# A nanobody against a HicB-like antitoxin domain, one replacement at a time

The starting design is a 124-residue nanobody that sits across a helix, a strand and the neighbouring loops of its target, a HicB-like antitoxin domain-containing protein from a marine sediment metagenome.

Target sequence: MEIQTLSWAVYQDETTDGGTCFVCKDLDLDGCMGQGQTSEEAVADWVGARAEFLASMREDGISVSGYIDI

Starting nanobody: QVQLVESGGSLVQPGGSLRLSCAASGRTFDIIVVGWFRQAPGKEREFVAAIVWSSGSANYADSAKGRFTLSRDNTKNTVYLQMNSLKPDDTAVYYCAAYVWTDGDTPGVTTIYWGQGTQVTVSS

Folding the sequences together gives this model.
Amino acid sequence: MEIQTLSWAVYQDETTDGGTCFVCKDLDLDGCMGQGQTSEEAVADWVGARAEFLASMREDGISVSGYIDI
Amino acid sequence: QVQLVESGGSLVQPGGSLRLSCAASGRTFDIIVVGWFRQAPGKEREFVAAIVWSSGSANYADSAKGRFTLSRDNTKNTVYLQMNSLKPDDTAVYYCAAYVWTDGDTPGVTTIYWGQGTQVTVSS
Repeated sequence: MEIQTLSWAVYQDETTDGGTCFVCKDLDLDGCMGQGQTSEEAVADWVGARAEFLASMREDGISVSGYIDI
Repeated sequence: QVQLVESGGSLVQPGGSLRLSCAASGRTFDIIVVGWFRQAPGKEREFVAAIVWSSGSANYADSAKGRFTLSRDNTKNTVYLQMNSLKPDDTAVYYCAAYVWTDGDTPGVTTIYWGQGTQVTVSS
């Protein structure tokens, strides 16, 4: 029995020069995130980053069956 | 290649409810995520909620949690944003966006298709 999850969060963060950026963080895959100057760009970046993260896990022989493929 | 049409925006009283629709057409099989974003006058566009097309898994901005619900009608290629307990701070133009792989298989790169936006006004 295997429970598949997908959990993520979008939030605003501050750049070192006082500007703003946005982060879309995968809450199931540690270290998987996207970022951008707009929230929509952060989501787009996360979608691609997640696909690459899962592909890397597969190449390393790590099971990905517990994660929803998007 | 994907077209999005929002509808349902209106003037409502505080505490009221609205349901926004985002109807997708074209190459809808290629859609990965549909998101709702909003932009109030003088503010940056901000994330409201998004749903994974294939699974129906949704996530919400803190400002929307507990009040807004995203759903997808599997038969109509349409995403709905049910907005309850509306507040003046929810006044904005609401946009839907569809995320589509640029090459179908290209990891890390998506194209974002936007609707025209629908105005929601919550008047105190």

Numbering is sequential along each chain, with no antibody scheme. All structures and effects here come from a structural model, so they are plausible predictions that no experiment has verified.

The binder's CDR3 lies along the target helix, covering Glu40, Val43, Ala44 and Val47. CDR2 faces the target's strand residue Trp8 and loop residues Leu6, Ile68 and Ile70, while Ile32 of CDR1 bridges target Val47 and Ile70. The framework joins in too: binder Phe37 and Trp114 meet target Glu40, and binder Phe47 rests on target Trp8 and Val10.

Each variant is built on, and compared with, the best design so far, which I call the template.

## Around the target helix and Trp8

The first replacement is W101F in CDR3, where the tryptophan lies against target Val47, Gly48 and Ala51. It is predicted to be harmless, with no gain, and the template stays. The pose shifts, Phe101 finds no lasting contact, and binder Thr110 comes off target Val47. That suggests the packing at this end of the helix is dispensable.

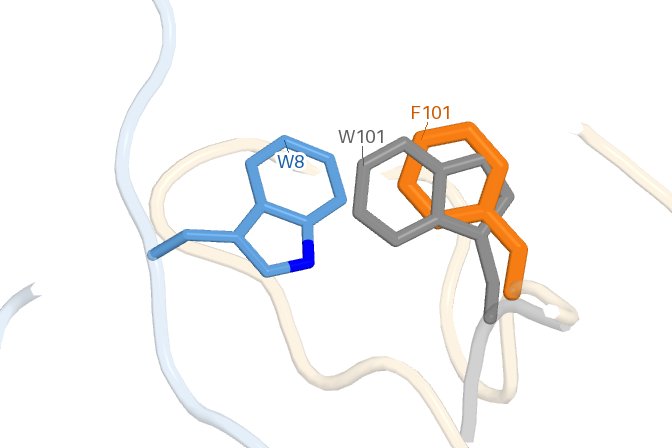
W101F near target Trp8, with the old binder laid onto the new pose, the old side chain gray, the new one orange and target residues blue. Only one of the repeated predictions is pictured each time, with dashes for its possible hydrogen bonds; the description keeps to bonds found in a majority of the models.

A50Y changes a CDR2 alanine that sits against target Trp8. This variant ranks worse, and the model cannot place it with confidence. A methyl group already reaches the target's indole ring, so a tyrosine probably has too little room.

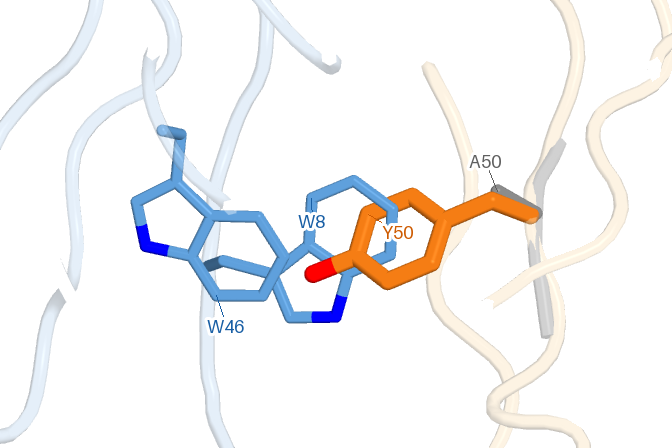
A50Y laid onto the template's pose, with target Trp8 and Trp46.

In S55K + I112N, the CDR2 serine starts out touching target Ile68, and the CDR3 isoleucine covers target Glu40 and Ala44. Predicted affinity decreases. Lys55 still reaches Ile68, but Asn112 only grazes the helix. Lost hydrophobic cover is a plausible cause, though a charge next to Ile68 could also cost something.

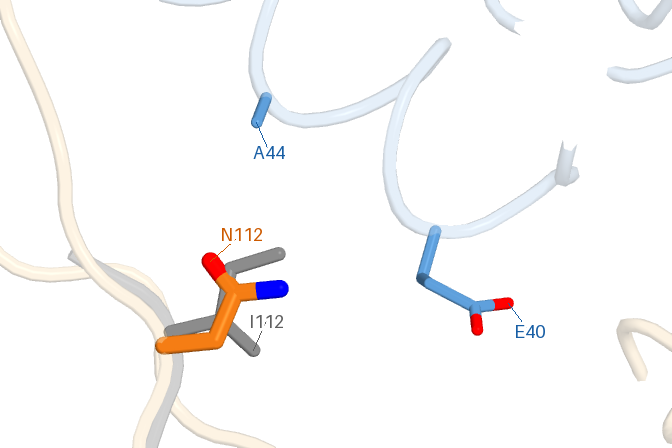
I112N beside target Glu40 and Ala44.

Y99N + P107F alters CDR3 in two places. Tyr99 hydrogen-bonds to the backbone of target Glu40 and lies across Glu40, Val43 and Ala44, whereas Pro107 just brushes target Glu52. The pair is far less likely to bind, by the model, and has no reliable pose. Losing the tyrosine's broad contact is the obvious suspect, but the pair cannot establish that.

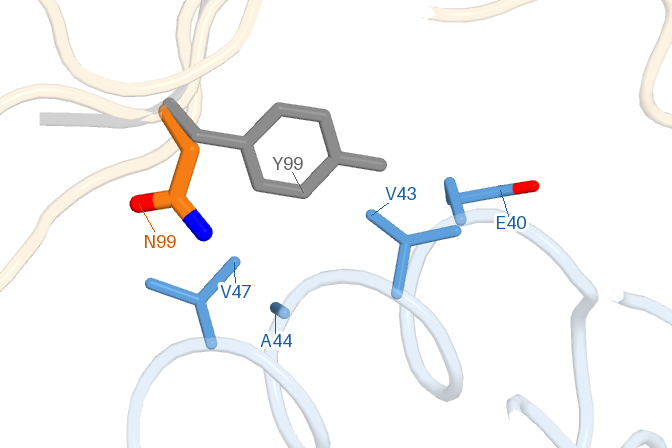
Y99N laid onto the template's pose, with target Glu40, Val43, Ala44 and Val47.

Next comes Y99N alone, removing the same ring and backbone hydrogen bond. It too ranks far worse, again without a trustworthy pose, so this replacement is enough for a large loss. Asparagine can form hydrogen bonds, but it is presumably too short and polar to stand in for a ring spread over the helix.

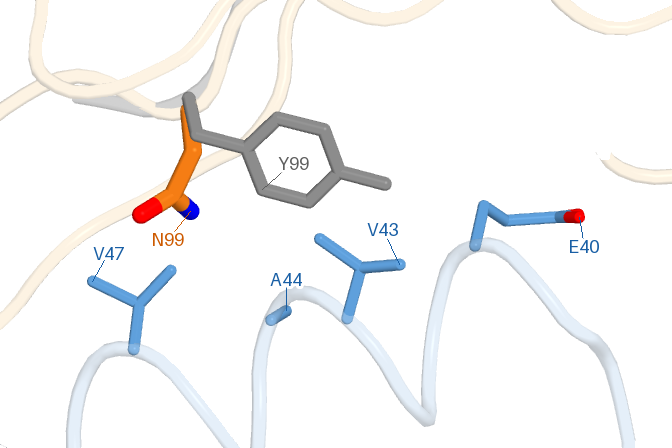
The single replacement Y99N on the template's pose, facing target Glu40, Val43, Ala44 and Val47.

A50Y + T110W enlarges both the alanine on target Trp8 and a CDR3 threonine on target Val47. Predicted affinity decreases sharply, and no convincing complex emerges. The drop exceeds that of A50Y alone, hinting that tryptophan is too bulky at 110, though it is not tested separately.

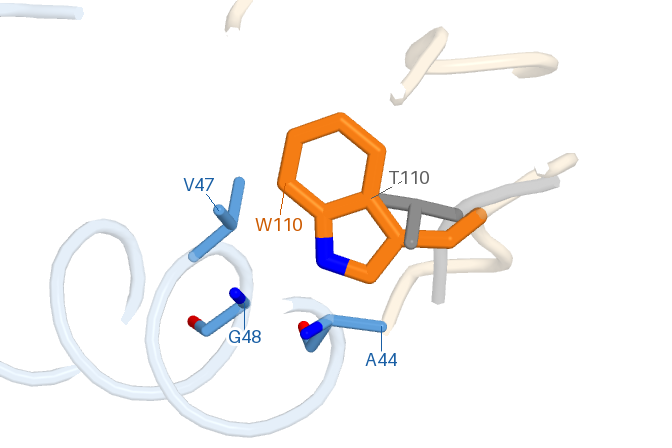
T110W laid onto the template's pose, with target Ala44, Val47 and Gly48.

## CDR2 against the target's loops and strand

V52F replaces a CDR2 valine tucked between target Leu6 and Ile70. The variant is predicted to bind far worse, and its position on the target becomes uncertain. Both side chains are hydrophobic, so shape is the likely problem: the space seems to suit a compact branch better than a ring.

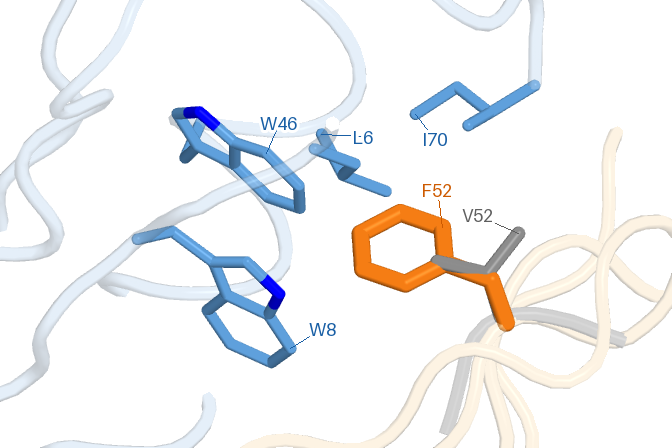
V52F laid onto the template's pose, among target Leu6, Trp8, Trp46 and Ile70.

V33I + S55F changes a CDR1 valine that hardly reaches target Val47, along with the serine on target Ile68. Predicted affinity increases, and this variant becomes the template. Ile33 now meets target Trp46, while Phe55 covers target Leu6 as well as Ile68. Each adds nonpolar surface against nonpolar partners, so either or both may explain the gain.

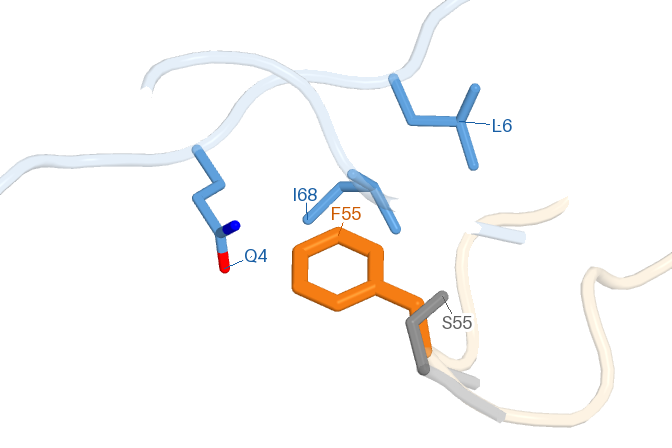
S55F with target Gln4, Leu6 and Ile68.

S57L + N59W moves along CDR2. Ser57 touches target Leu6 and hydrogen-bonds to its backbone, and Asn59 leans on target Trp8. Together the replacements are predicted to be very harmful, leaving no dependable pose. Leucine has no hydroxyl to offer the backbone, and tryptophan may crowd Trp8, but the two effects cannot be separated.

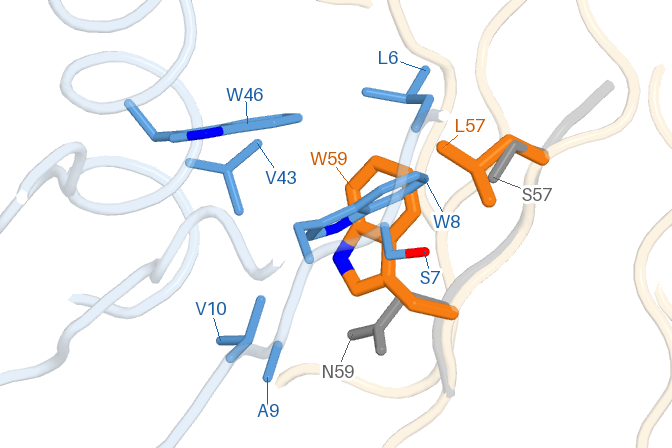
N59W + S57L laid onto the template's pose, with target Leu6 through Val10, Val43 and Trp46.

A50W + T110F revisits the alanine facing target Trp8 and the threonine by target Val47. It ranks far worse, and the model settles on no clear placement. As with the earlier aromatic pair at these positions, crowding is a reasonable guess, particularly at 50, where tyrosine alone is already unfavorable.

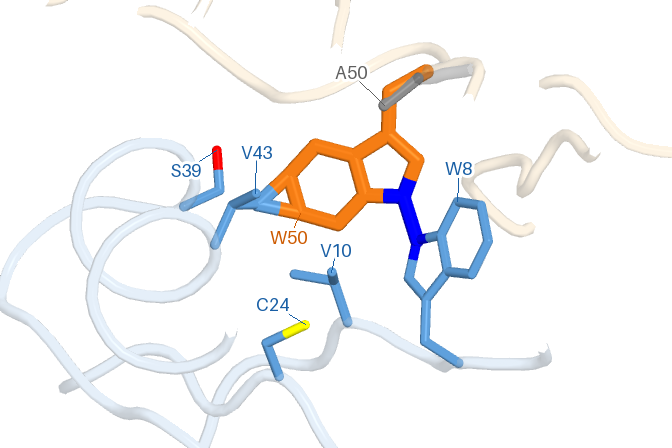
A50W with target Trp8, Val10, Cys24, Ser39 and Val43.

## Where the strand and helix patches meet

N59A + Y99W trims the asparagine on target Trp8 and enlarges the tyrosine on target Glu40, Val43 and Ala44. This variant is more likely to bind, by the model, and takes over as the template.

Trp99 keeps the tyrosine's partners, including the hydrogen bond to the Glu40 backbone, and Ala59 still touches Trp8. Elsewhere, binder Ile33 gains contact with Trp8 and binder Ser57 forms a backbone hydrogen bond to it, while binder Phe37 leaves target Ser39. Perhaps the smaller residue lets CDR2 settle closer while the larger ring covers the helix better, but neither is tested alone.

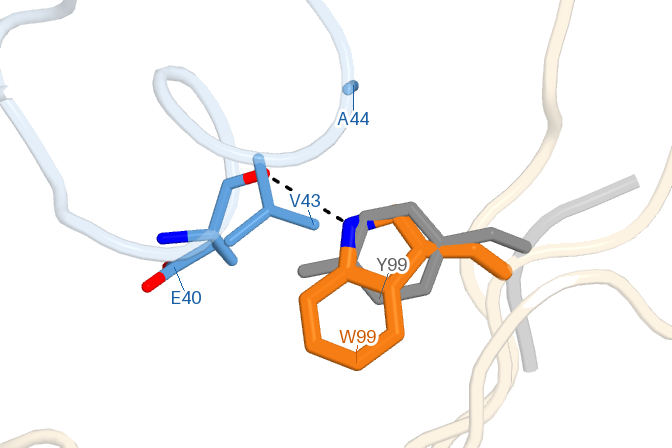
Y99W against target Glu40, Val43 and Ala44.

I51F + A59V changes a CDR2 isoleucine at the fringe of target Trp8 and the new alanine resting on that same ring. Predicted affinity decreases steeply, with no credible pose. Valine's branch may be too wide here, or Phe51 may disturb the nanobody's own packing beneath CDR2.

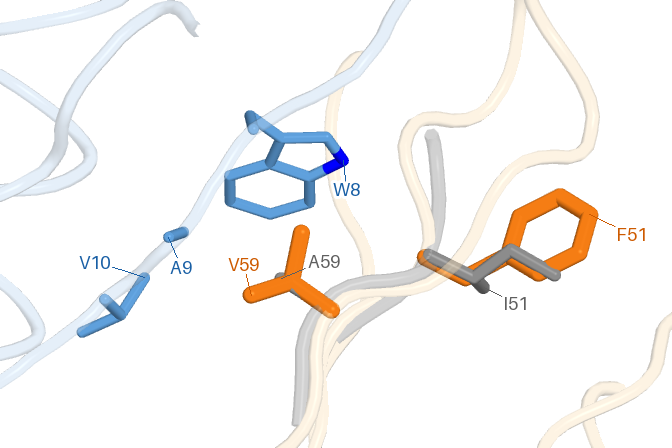
A59V + I51F laid onto the template's pose, beside target Trp8, Ala9 and Val10.

T110L replaces a threonine that, in the current template, only skims target Ala44 and Val47. The replacement is predicted to be helpful and is carried forward. Leu110 makes solid contact with both residues. It probably supplies the reach and nonpolar surface that threonine lacks, without the rigid bulk of the rings tried here in pairs.

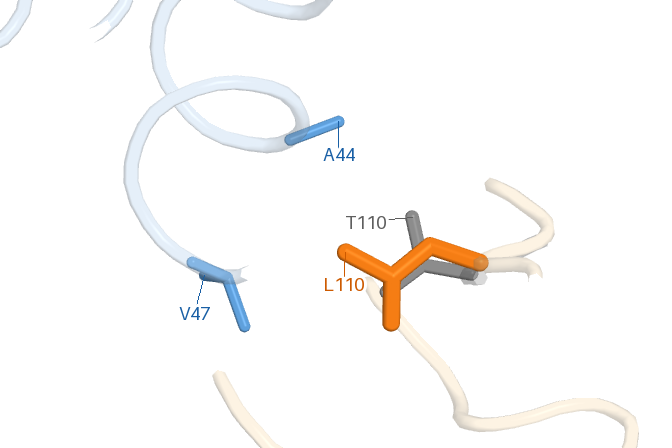
T110L against target Ala44 and Val47.

## The Ile70 side and the edges of the helix

In I32A + W101Y, the CDR1 isoleucine spans target Val47 and Ile70, and the CDR3 tryptophan touches Val47. The variant ranks about the same, so the template is unchanged. Ala32 retains only a faint contact with Ile70, while Tyr101 now reaches both Val47 and Ile70. The tyrosine may be making up for the shortened isoleucine.

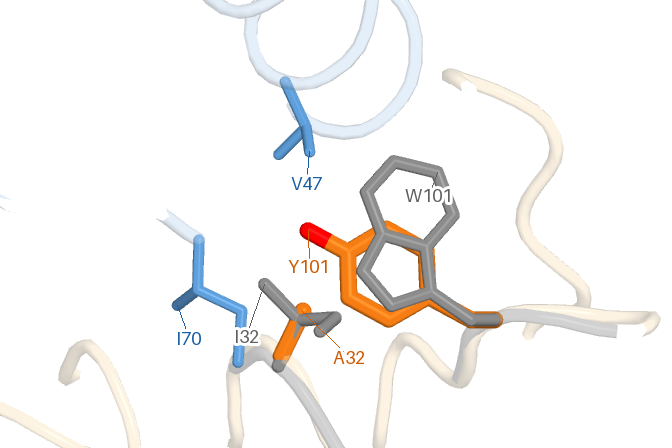
W101Y + I32A with target Val47 and Ile70.

V52Y returns to the CDR2 valine, now nestled among target Leu6, Trp8 and Ile70. By the model, binding becomes far less likely. Tyr52 keeps Leu6 and Ile70 but trades Trp8 for target Trp46. Taken with V52F, this points to a poor fit for rings, even when they find something to touch.

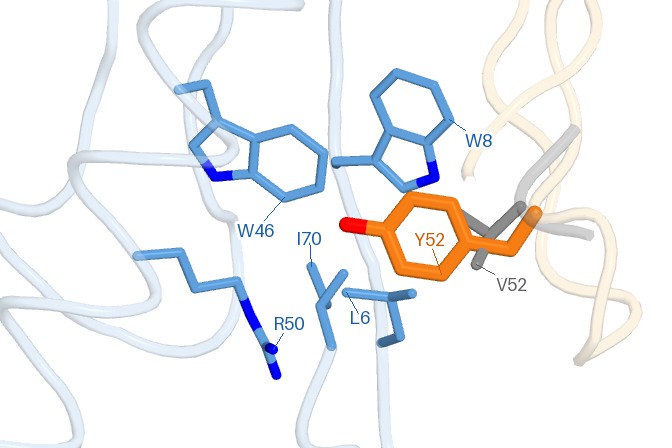
V52Y among target Leu6, Trp8, Trp46, Arg50 and Ile70.

F29S + I112M changes a CDR1 phenylalanine with no stable target contact and the isoleucine on target Glu40. Predicted affinity is essentially unchanged, and neither replacement is kept. Ser29 also stays clear of the target, and Met112 maintains the Glu40 contact, although binder Trp101 loses target Val47. Another sizeable nonpolar side chain seems adequate at 112.

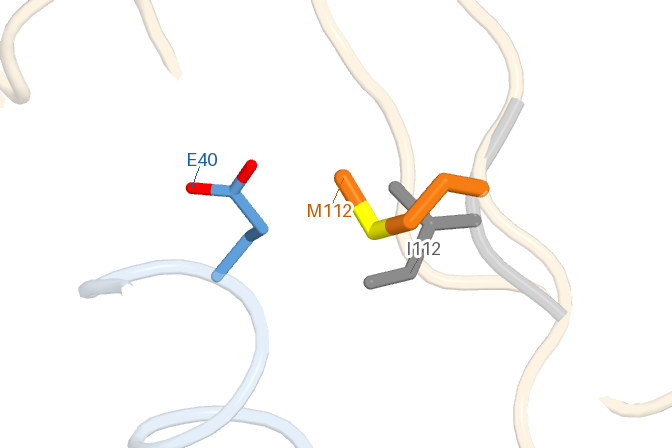
I112M beside target Glu40.

## Contacts with the target backbone

S57G + W99H touches both sides of the interface. Ser57 rests on target Leu6 and hydrogen-bonds with Leu6 and Trp8, while Trp99 covers target Glu40, Val43 and Ala44 and bonds to the Glu40 backbone. The variant is predicted to bind much worse. It adopts a different pose, with Gly57 out of steady contact and His99 only grazing target Leu6, Asp69 and Ile70. Weakening both anchors at once probably leaves too little to hold the original orientation.

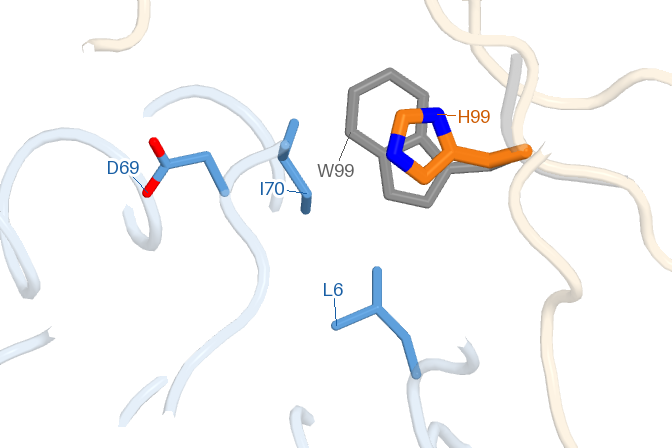
W99H with target Leu6, Asp69 and Ile70, the old binder laid onto the new pose.

V52H + F55Y alters the valine among target Leu6, Trp8 and Ile70 and the phenylalanine on target Leu6 and Ile68. It ranks far worse. Tyr55 preserves its packing and adds a hydrogen bond to the backbone of target Gln4, but His52 loses Trp8, and binder Ile32 comes away from Ile70. The earlier rings at 52 make histidine the likelier culprit, and the added hydrogen bond does not rescue the pair.

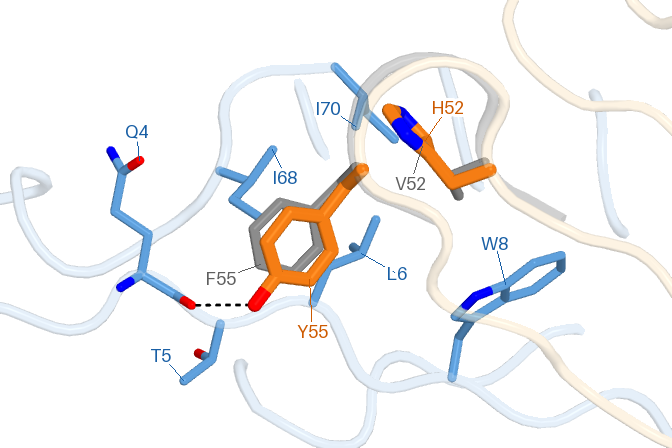
V52H + F55Y with target Gln4, Thr5, Leu6, Trp8, Ile68 and Ile70.

S57R + W99L again replaces the serine bonded to target Leu6 and Trp8 and the tryptophan bonded to target Glu40. The combination is predicted to be strongly harmful. Arg57 keeps the backbone hydrogen bonds but loses the packing on Leu6 and the serine's additional bond to Trp8. Leu99 touches target Val43, Ala44 and Val47, and binder Ile33 gains Val43, yet position 99 no longer holds Glu40. Hydrophobic contact alone may be insufficient there, though the arginine could share the blame.

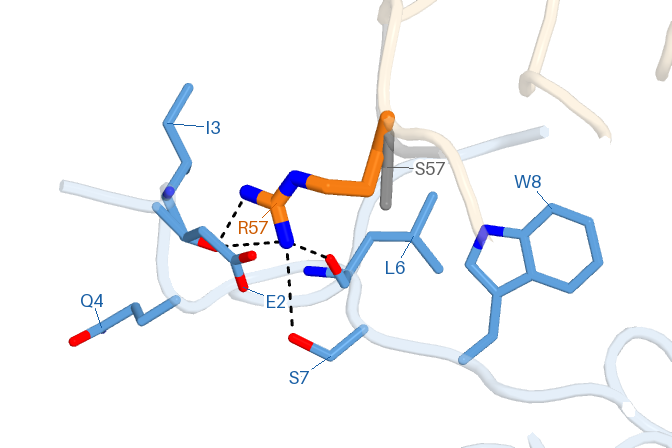
S57R with target Glu2, Ile3, Gln4, Leu6, Ser7 and Trp8.

## What this target wants from a binder

The best design carries V33I + S55F + N59A + Y99W + T110L. It ranks far better than the start, and the model is confident in its interface.

Final nanobody: QVQLVESGGSLVQPGGSLRLSCAASGRTFDIIIVGWFRQAPGKEREFVAAIVWSFGSAAYADSAKGRFTLSRDNTKNTVYLQMNSLKPDDTAVYYCAAWVWTDGDTPGVLTIYWGQGTQVTVSS

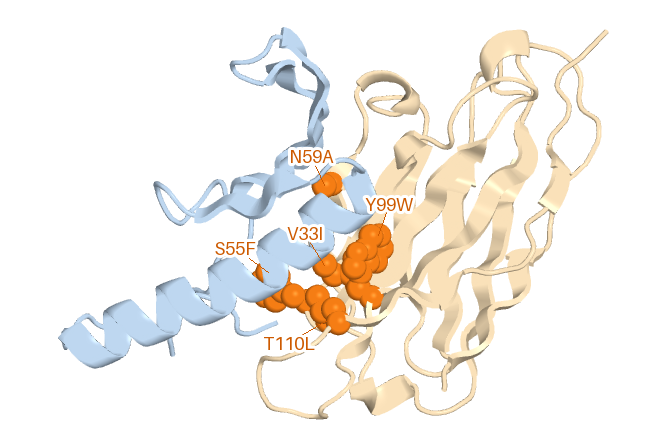
The whole final complex, with the target pale blue, the binder pale orange and the side chains that differ from the start as orange spheres.

On the target helix, the predictions favor a large aromatic at binder position 99 that covers Glu40, Val43 and Ala44 while donating a hydrogen bond to the Glu40 backbone. Tyrosine and tryptophan both do this. Leucine suits position 110, against target Ala44 and Val47, and either isoleucine or methionine serves at 112. Binder Phe37 and Trp114 also flank target Glu40, which forms a salt bridge with binder Arg45 in the final model. Position 101 is more forgiving, accepting the other aromatics tried.

Around target Trp8 and Leu6, the predictions favor small binder residues: Ala50, Val52, Ala59 and the hydrogen-bonding Ser57. Larger hydrophobic side chains fit nearby, with Ile33 on target Trp8 and Trp46 and Phe55 on target Leu6 and Ile68. The support for 33, 55, 57 and 59 comes only from paired replacements.

The clearest things to avoid are rings at 50 or 52 and a short polar residue at 99. Paired variants also argue, less firmly, against aromatics at 110, asparagine at 112, extra bulk at 59 and giving up Ser57. Overall, the model favors hydrophobic side chains sized to the space available, with the hydrogen bonds to the target backbone kept intact.